# An antibody Fv against phosphoenolpyruvate–glycerone phosphotransferase

The target is a phosphoenolpyruvate–glycerone phosphotransferase from Vibrionaceae, or possibly one domain of it. The site is a highly charged surface formed mainly by helices and their adjoining loops.

Target sequence: MNNPISLVIVSHSRLVAQGVADMATQIVTDAVPIAWTGGASDGQLGCNADAIYDAITSVWSPAGVAIFVDMGSTELNSEVAIDMLSPEKAKVVRIIDAPLVEGVIVASYKAVAGGSLKQVELAANELNHAGG

Starting Fv: VH: EVQLVQSGAEVKKPGSSVKVSCKASGYTSTEYIDSWVRQAPGQGLEWMGEILSLSGIIYYAQKFQGRVTITADESTSTAYMELSSLRSEDTAVYYCARETDPGGQGTYWGQGTLVTVSS VL: NFMLTQPHSVSESPGKTVTISCTRSSGSRGRLRVQWYQQRPGSAPTTVIYRNSNRASGVPDRFSGSIDSSSNSASLTISGLKTEDEADYYCQSHDESTDAGVFGGGTKLTVL

The two are predicted to dock like this:
């Protein structure tokens, strides 16, 4: 049985991250591991590198982990979280250059169909060209 | 601290194969990447491929595909690189290198193995 | 092709500071993550910097590494140069599109 890639959803807003994860879960059900995180430790808008690290490790897969971010500091904190991983685990973890919601939707369909990390990344990246 | 000790120098004829070993000691982590790198005389470092310990995935440089085989024996803590169909331009020092968990250490290098291919 | 470009040689006097650049070819995507190695003549390489800016064990704090995402480059800086720093220096990174390791061409550091 193939080991699917995993998805990690990161947003400044806890509710946004949770909602996007809910949409992804409805597409993949239990076939694709999904973790999400968002918000500061006090519940306000923000981002926590330790929480991102925990999300990555909770769903890490040798097939790869695709991280989706909303903007700015979520990308930077996701890079910090990746640097906390062992070198082997970090090698298959990628931050995907795509809009958060649309990128996760595309990635969910590709991942549940058995798409590789590279195939998911390519499909999600195309969203940046189509929308302008 | 990790030590990497490689097998001794070899002299080979064109068309033959060489298998270089790399034994690790002083290491307790199970998550690492073993890479093979060569250096022809007077030249820079050239990446040949690597094996990921956790997943078992092996990556090869395109230049060496079909000629290089990387393996590992975890019971002896030894990695191997075999290069076949040797040519004179394969004369080089062959290094193994290990990238380990972040703990203040990056990559450890073996002492190198000189392989001379002469006709 | 993913390439890392280094100056062929640099030189500087003892006690001074030198910076060695490592520039990734344009059009490459993904996070720039660079290791730096030192190789003295006749010796195996040794690690100086890993993951952009972390010093390997035993490396003096006068060695430092940094990246500049806007110029797609990494730098190794050696302050307080000593004659023992005379060596070849290589940067290395990972090409995410091919999963290959890539070395820069190397920089010969001469300490006069």

Antibody residues carry a VH or VL prefix and are numbered sequentially along each chain; residues without a prefix belong to the target. All structures here are predictions, and every effect on binding is computed from them rather than measured.

In the starting model, the VH loops gather around S86 to K91, with CDR-H2 hydrogen bonding to E88. CDR-L1 faces E79 and D83, while CDR-L3 reaches K91, R94 and K118. Each mutant is built on and compared with the current lead, initially this Fv.

## CDR-L3 and the VH loops

The first mutant combines VH E99R and VL E96K. VH E99, in CDR-H3, rests against P87, and VL E96, in CDR-L3, lies near the like-charged E121. The pair is computed to be strongly unfavorable. No reliable complex is predicted, so the effect cannot be traced to either charge reversal.

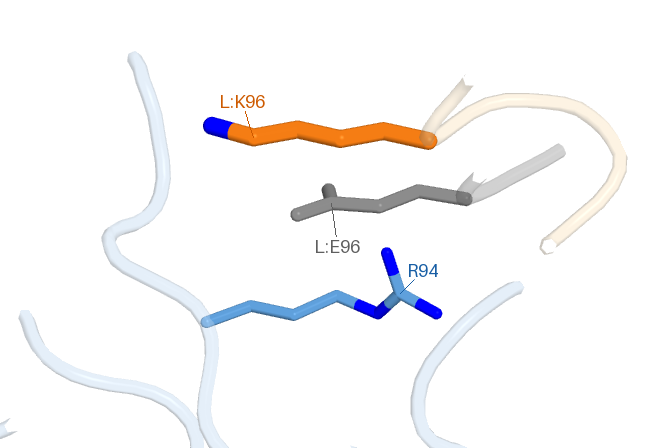
VL E96K is shown with R94, with the old side chain in gray, the new one in orange and the target in blue. The close-ups each come from a single predicted structure, whose polar contacts are dashed; some don't hold up in repeat predictions, and the text doesn't count them.

VH L52Y enlarges a CDR-H2 leucine that touches E88, and VL E96Q removes the charge near E121. The calculation disfavors this mutant. Its placement on the target is uncertain; one possibility is that tyrosine is too bulky for the space beside E88.

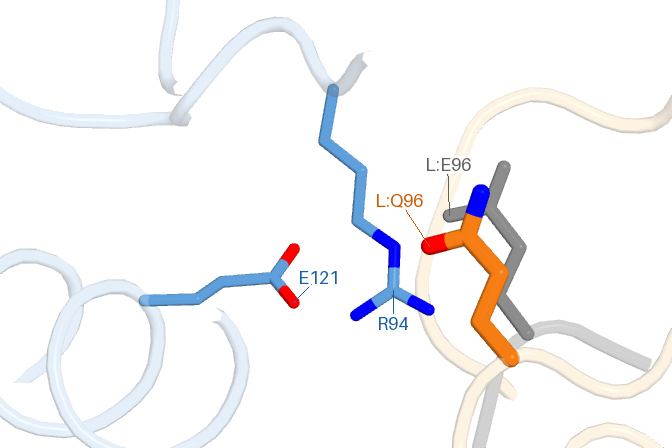
VL E96Q is shown with R94 and E121.

VL E96Q is next paired with VL H94W, which replaces a CDR-L3 histidine that lies against K91 and hydrogen bonds to it. This combination is computed to be favorable, and both substitutions enter the current lead. VL W94 gives up the hydrogen bond but stays against K91, while VL Q96 settles on R94. Glutamine probably relieves repulsion from E121, and the broad indole ring may suit the long lysine side chain, though the two contributions are not separated. Since VL E96Q is acceptable here, VH L52Y looks the likelier problem in the previous mutant.

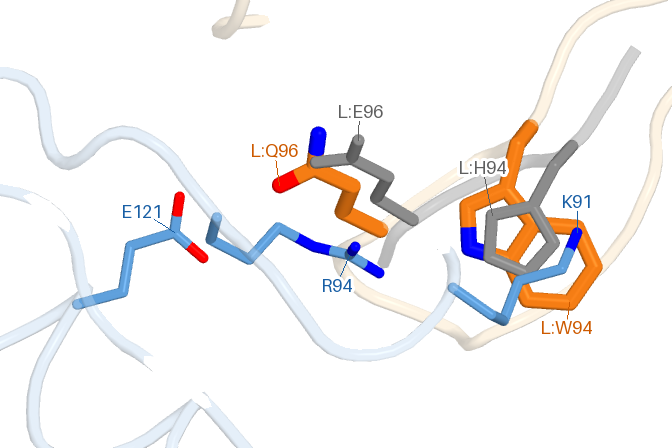
VL E96Q and VL H94W are shown with K91, R94 and E121.

VH I33V shortens a CDR-H1 residue in contact with P87, E88 and K91. Alongside it, VH S55A alters a CDR-H2 serine that hydrogen bonds to E88 through both backbone and hydroxyl. The computed effect is about neutral, and neither substitution is kept. Valine reaches the same residues and alanine retains the backbone bond, which suggests that the extra methyl and the hydroxyl are dispensable. The contact of VH L52 with K91 and the salt bridge from VL R31 to E79 also disappear, at no evident net cost.

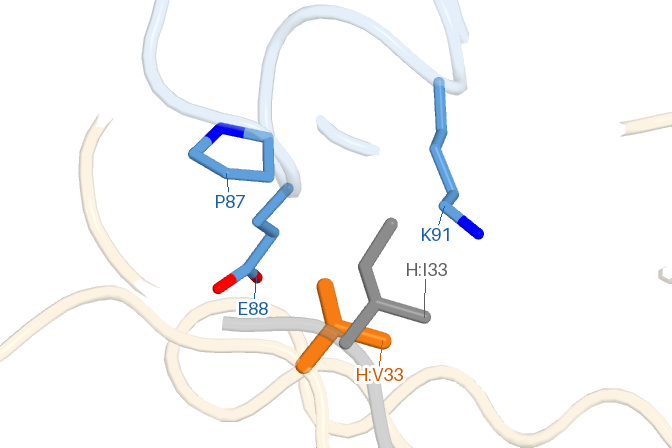
VH I33V is shown with P87, E88 and K91.

VH E31F and VH E99L exchange two acids for hydrophobic residues. VH E31, in CDR-H1, hydrogen bonds to S86 and forms a salt bridge with K89, while VH E99 touches P87. The mutant is strongly disfavored by the calculation, which finds no dependable binding arrangement. Phenylalanine cannot make the polar contacts of VH E31, a plausible cost, but VH E99 has now been replaced in two disfavored mutants and may matter too.

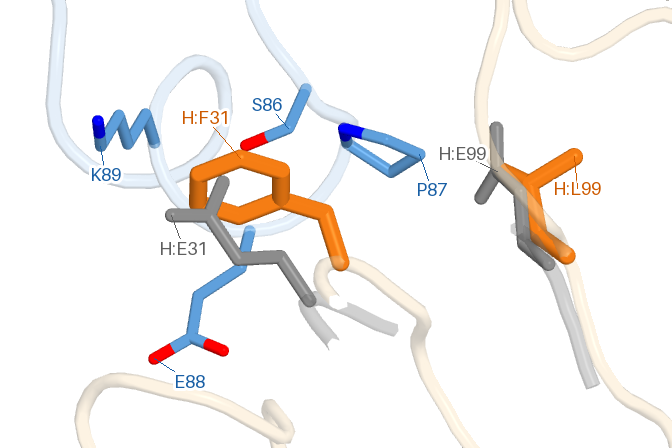
VH E31F and VH E99L are laid onto the earlier design's pose, with S86, P87, E88 and K89.

## CDR-L1, CDR-H3 and CDR-H2

VH G103E in CDR-H3 and VL G30R in CDR-L1 add charged side chains where neither glycine has a consistent target contact. The calculation favors the pair, and both are carried forward in the current lead. VL R30 forms salt bridges with the helix residues E75 and E79, lies against I95 and hydrogen bonds to its backbone. VH E103 still makes no consistent contact, so the arginine, long and positive beside an acidic patch, is the likelier source of the gain.

Other contacts shift as well. VL R29 pairs with E75, VH Y32 gains a backbone hydrogen bond to E88, and VH S55 meets P62. The hydroxyl bond from VH S55 to E88 and the salt bridge from VL R31 to E79 are lost.

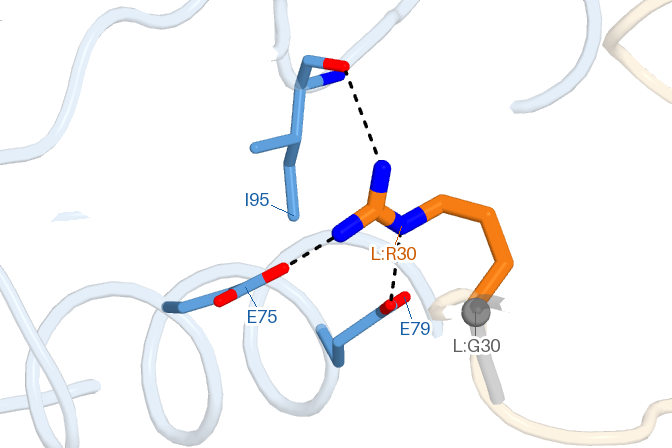
VL G30R is shown with E75, E79 and I95, the old binder laid onto the new pose.

VH L52Y returns together with VH L54N. In the current lead, VH L52 touches E88 and K91, while VH L54 sits against W60, E88 and K89 and bonds to E88 through its backbone. The result is computed to be strongly unfavorable, and the complex cannot be modelled with confidence. The tyrosine again may crowd the loop, and a polar asparagine may be a poor partner for the ring of W60.

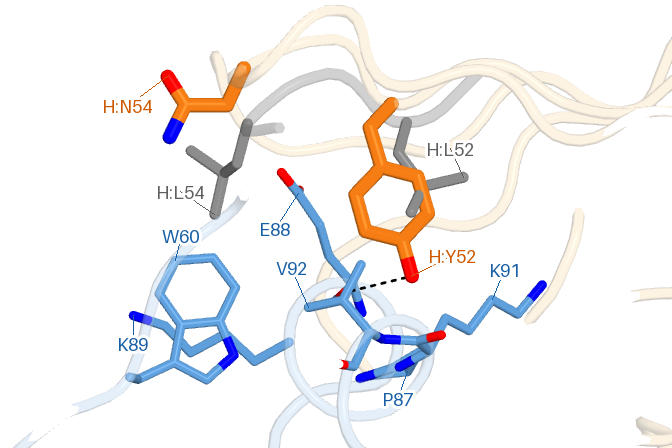
VH L52Y and VH L54N are shown with W60, P87, E88, K89, K91 and V92.

## The VL loops around K91 and R94

VL W94D puts an acid in place of the tryptophan on K91, and VL Q96N shortens the glutamine on R94. The calculation strongly disfavors this mutant. VL D94 does form a salt bridge with K91, but VL N96 only grazes R94 and E121. VL R30 loses E75 and I95 and ends up near the like-charged R94. The new charge pair apparently cannot make up for the lost packing and the disturbance to CDR-L1.

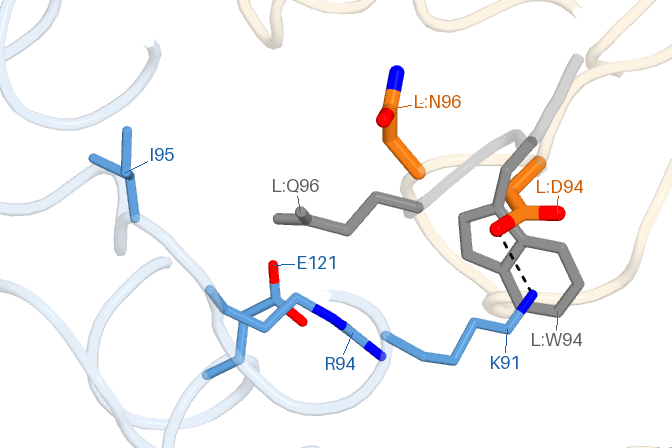
VL Q96N and VL W94D are shown with K91, R94, I95 and E121.

VL R30G removes the side chain that spans E75, E79 and I95, while VL Q96K makes the residue on R94 positive. Together they are computed to be strongly unfavorable. The glycine hardly reaches E79, and the lysine makes a backbone hydrogen bond to R94. VL R31 and VL R33 lose hydrogen bonds to E79, and VH L52 leaves K91. A looser hold on the acidic helix is a likely cause, although a lysine beside R94 may add to the cost.

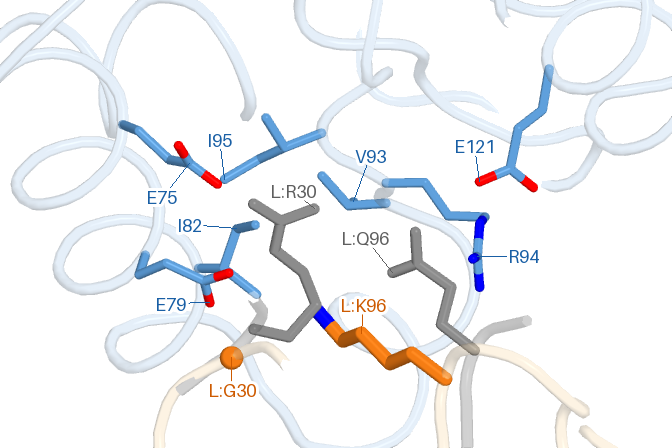
VL Q96K and VL R30G are shown with E75, E79, I82, V93, R94, I95 and E121.

VL Q96R and VL D99G both alter CDR-L3 partners of R94: the glutamine rests on it and the aspartate forms a salt bridge with it. This pair is strongly disfavored by the calculation. VL G99 makes only a glancing contact with K91. VL R96 pairs with D83, while VL R33 loses its bonds to D83 and E79. The new arginine may simply compete for an acid that is already engaged, just as R94 loses its countercharge.

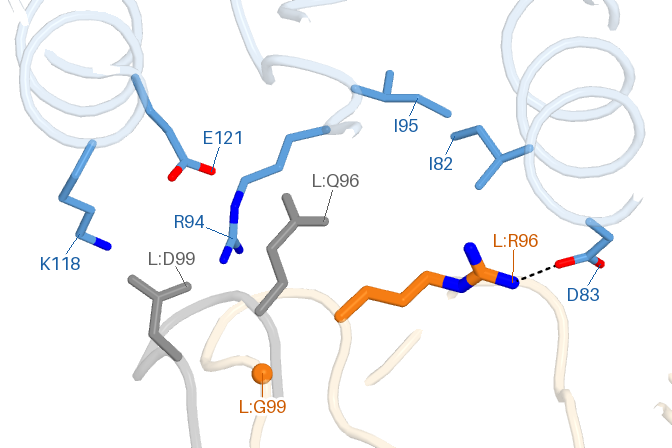
VL Q96R and VL D99G are shown with I82, D83, R94, I95, K118 and E121.

VL W94H and VL Q96E restore the starting residues at the positions lying against K91 and R94. The reversion is computed to be strongly unfavorable. Histidine regains its hydrogen bond to K91 and glutamate makes a backbone bond to R94, but VL R30 loses its bonds to E75 and the I95 backbone, and VH Y32 its bond to E88. The tryptophan and glutamine pair may therefore help by supporting contacts elsewhere in the interface.

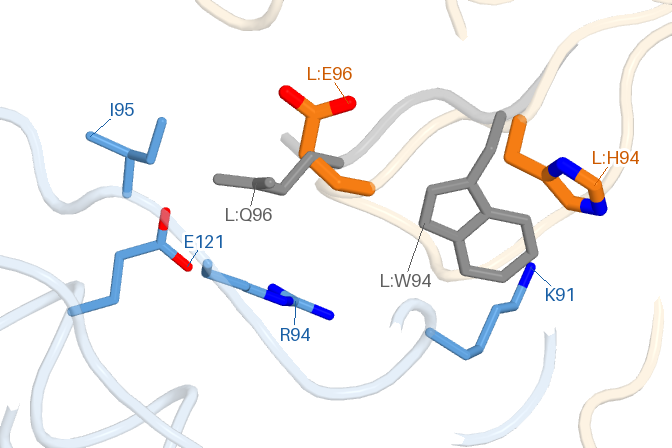
VL Q96E and VL W94H are shown with K91, R94, I95 and E121.

## CDR-H2 and the CDR-L1 arginines

VH I57P changes a CDR-H2 residue that only brushes P62 and V92. It comes with VL R30N, which puts a short amide in place of the arginine on E75, E79 and I95. The calculation strongly disfavors the combination. Proline still brushes P62, but asparagine has only a marginal contact with E121. VL R29 loses E75, and VL R31 and VL R33 lose hydrogen bonds to E79. The resemblance to the VL R30G mutant points to the missing arginine, although proline could also strain CDR-H2.

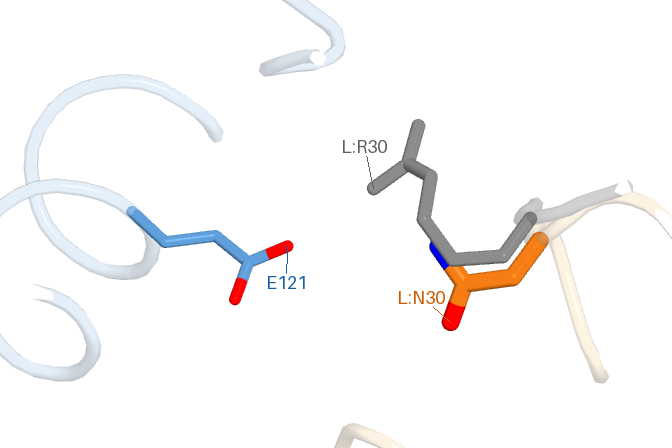
VL R30N is shown with E121, the old binder laid onto the new pose.

VH L54V shortens the leucine on W60, E88 and K89, and VH Y59F removes the hydroxyl from a CDR-H2 tyrosine that hydrogen bonds to R94. The mutant is computed to be unfavorable. Valine touches only E88 and lacks the backbone bond, while phenylalanine has no lasting contact. Hydrogen bonds from VL R31 and VL R33 to E79 also drop out. The shorter reach, the missing hydroxyl or both could be responsible.

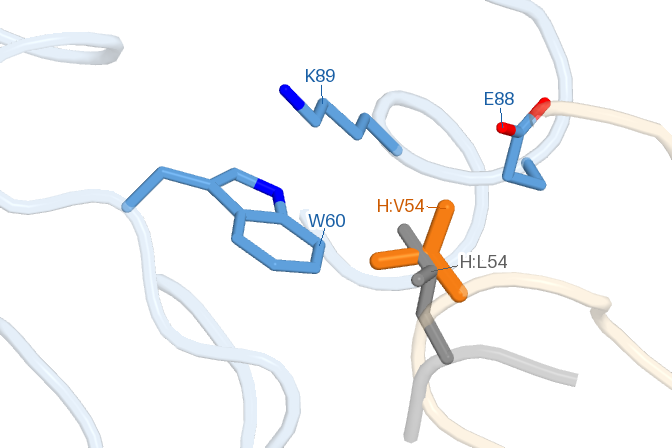
VH L54V is shown with W60, E88 and K89.

VH L54F places a ring at the same leucine position. Its partner, VL R33N, replaces an arginine that forms salt bridges with E79 and D83 and bonds to the E79 backbone. This mutant is disfavored by the calculation. Phenylalanine keeps W60 and the backbone bond to E88 but no longer lies against E88 or K89, and asparagine scarcely reaches D83. VH Y32 loses E88 and VL R29 loses E75. Lost charge pairing probably contributes, and a rigid ring may fit less well than leucine.

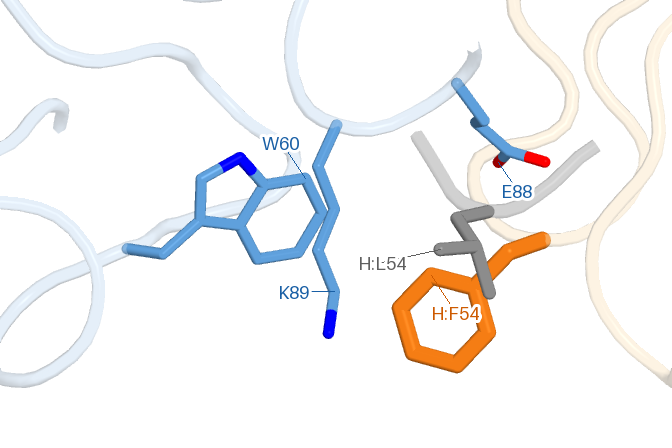
VH L54F is shown with W60, E88 and K89.

## The whole interface

The best design carries VH G103E, VL G30R, VL H94W and VL E96Q. The calculation strongly favors it over the starting Fv, and its interface is predicted with moderate confidence.

Final Fv: VH: EVQLVQSGAEVKKPGSSVKVSCKASGYTSTEYIDSWVRQAPGQGLEWMGEILSLSGIIYYAQKFQGRVTITADESTSTAYMELSSLRSEDTAVYYCARETDPEGQGTYWGQGTLVTVSS VL: NFMLTQPHSVSESPGKTVTISCTRSSGSRRRLRVQWYQQRPGSAPTTVIYRNSNRASGVPDRFSGSIDSSSNSASLTISGLKTEDEADYYCQSWDQSTDAGVFGGGTKLTVL

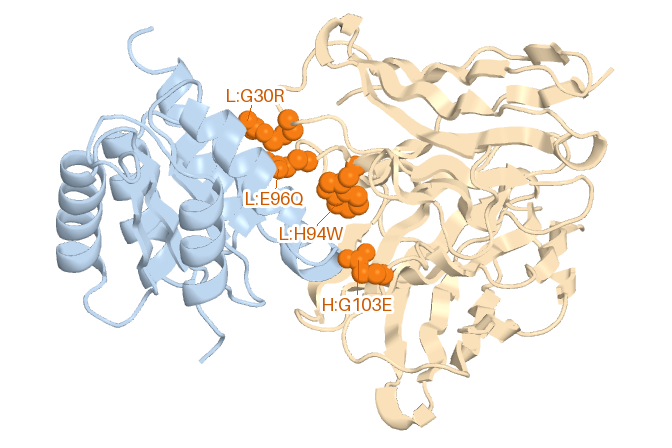
The final complex is shown with the target in pale blue, the binder in pale orange and the side chains that differ from the start as orange spheres.

The predictions favor long, positive side chains in CDR-L1, facing E75, E79 and D83. Arginines at VL 29, 30, 31 and 33 cover this patch, and the evidence is strongest for VL R30, which also reaches I95. In CDR-L3, they favor tryptophan at VL 94 against K91 together with neutral glutamine at VL 96, with the acid at VL 99 kept for R94.

On the VH side, the predictions favor retaining the leucines at VH 52 and 54 and the backbone hydrogen bonds around E88. The preferred models also keep VH E31 for K89, VH E50 for K91, VH Y59 for R94 and VH E99 beside P87. Slightly smaller residues are tolerated at VH 33 and 55.

Because substitutions come in pairs, preferences at single positions are inferences. With that caveat, the predictions argue against removing the CDR-L1 arginines, changing the size or polarity of the CDR-H2 leucines, replacing the acids at VH 31, VH 99 or VL 99, and adding a salt bridge in CDR-L3 at the expense of contacts already in place.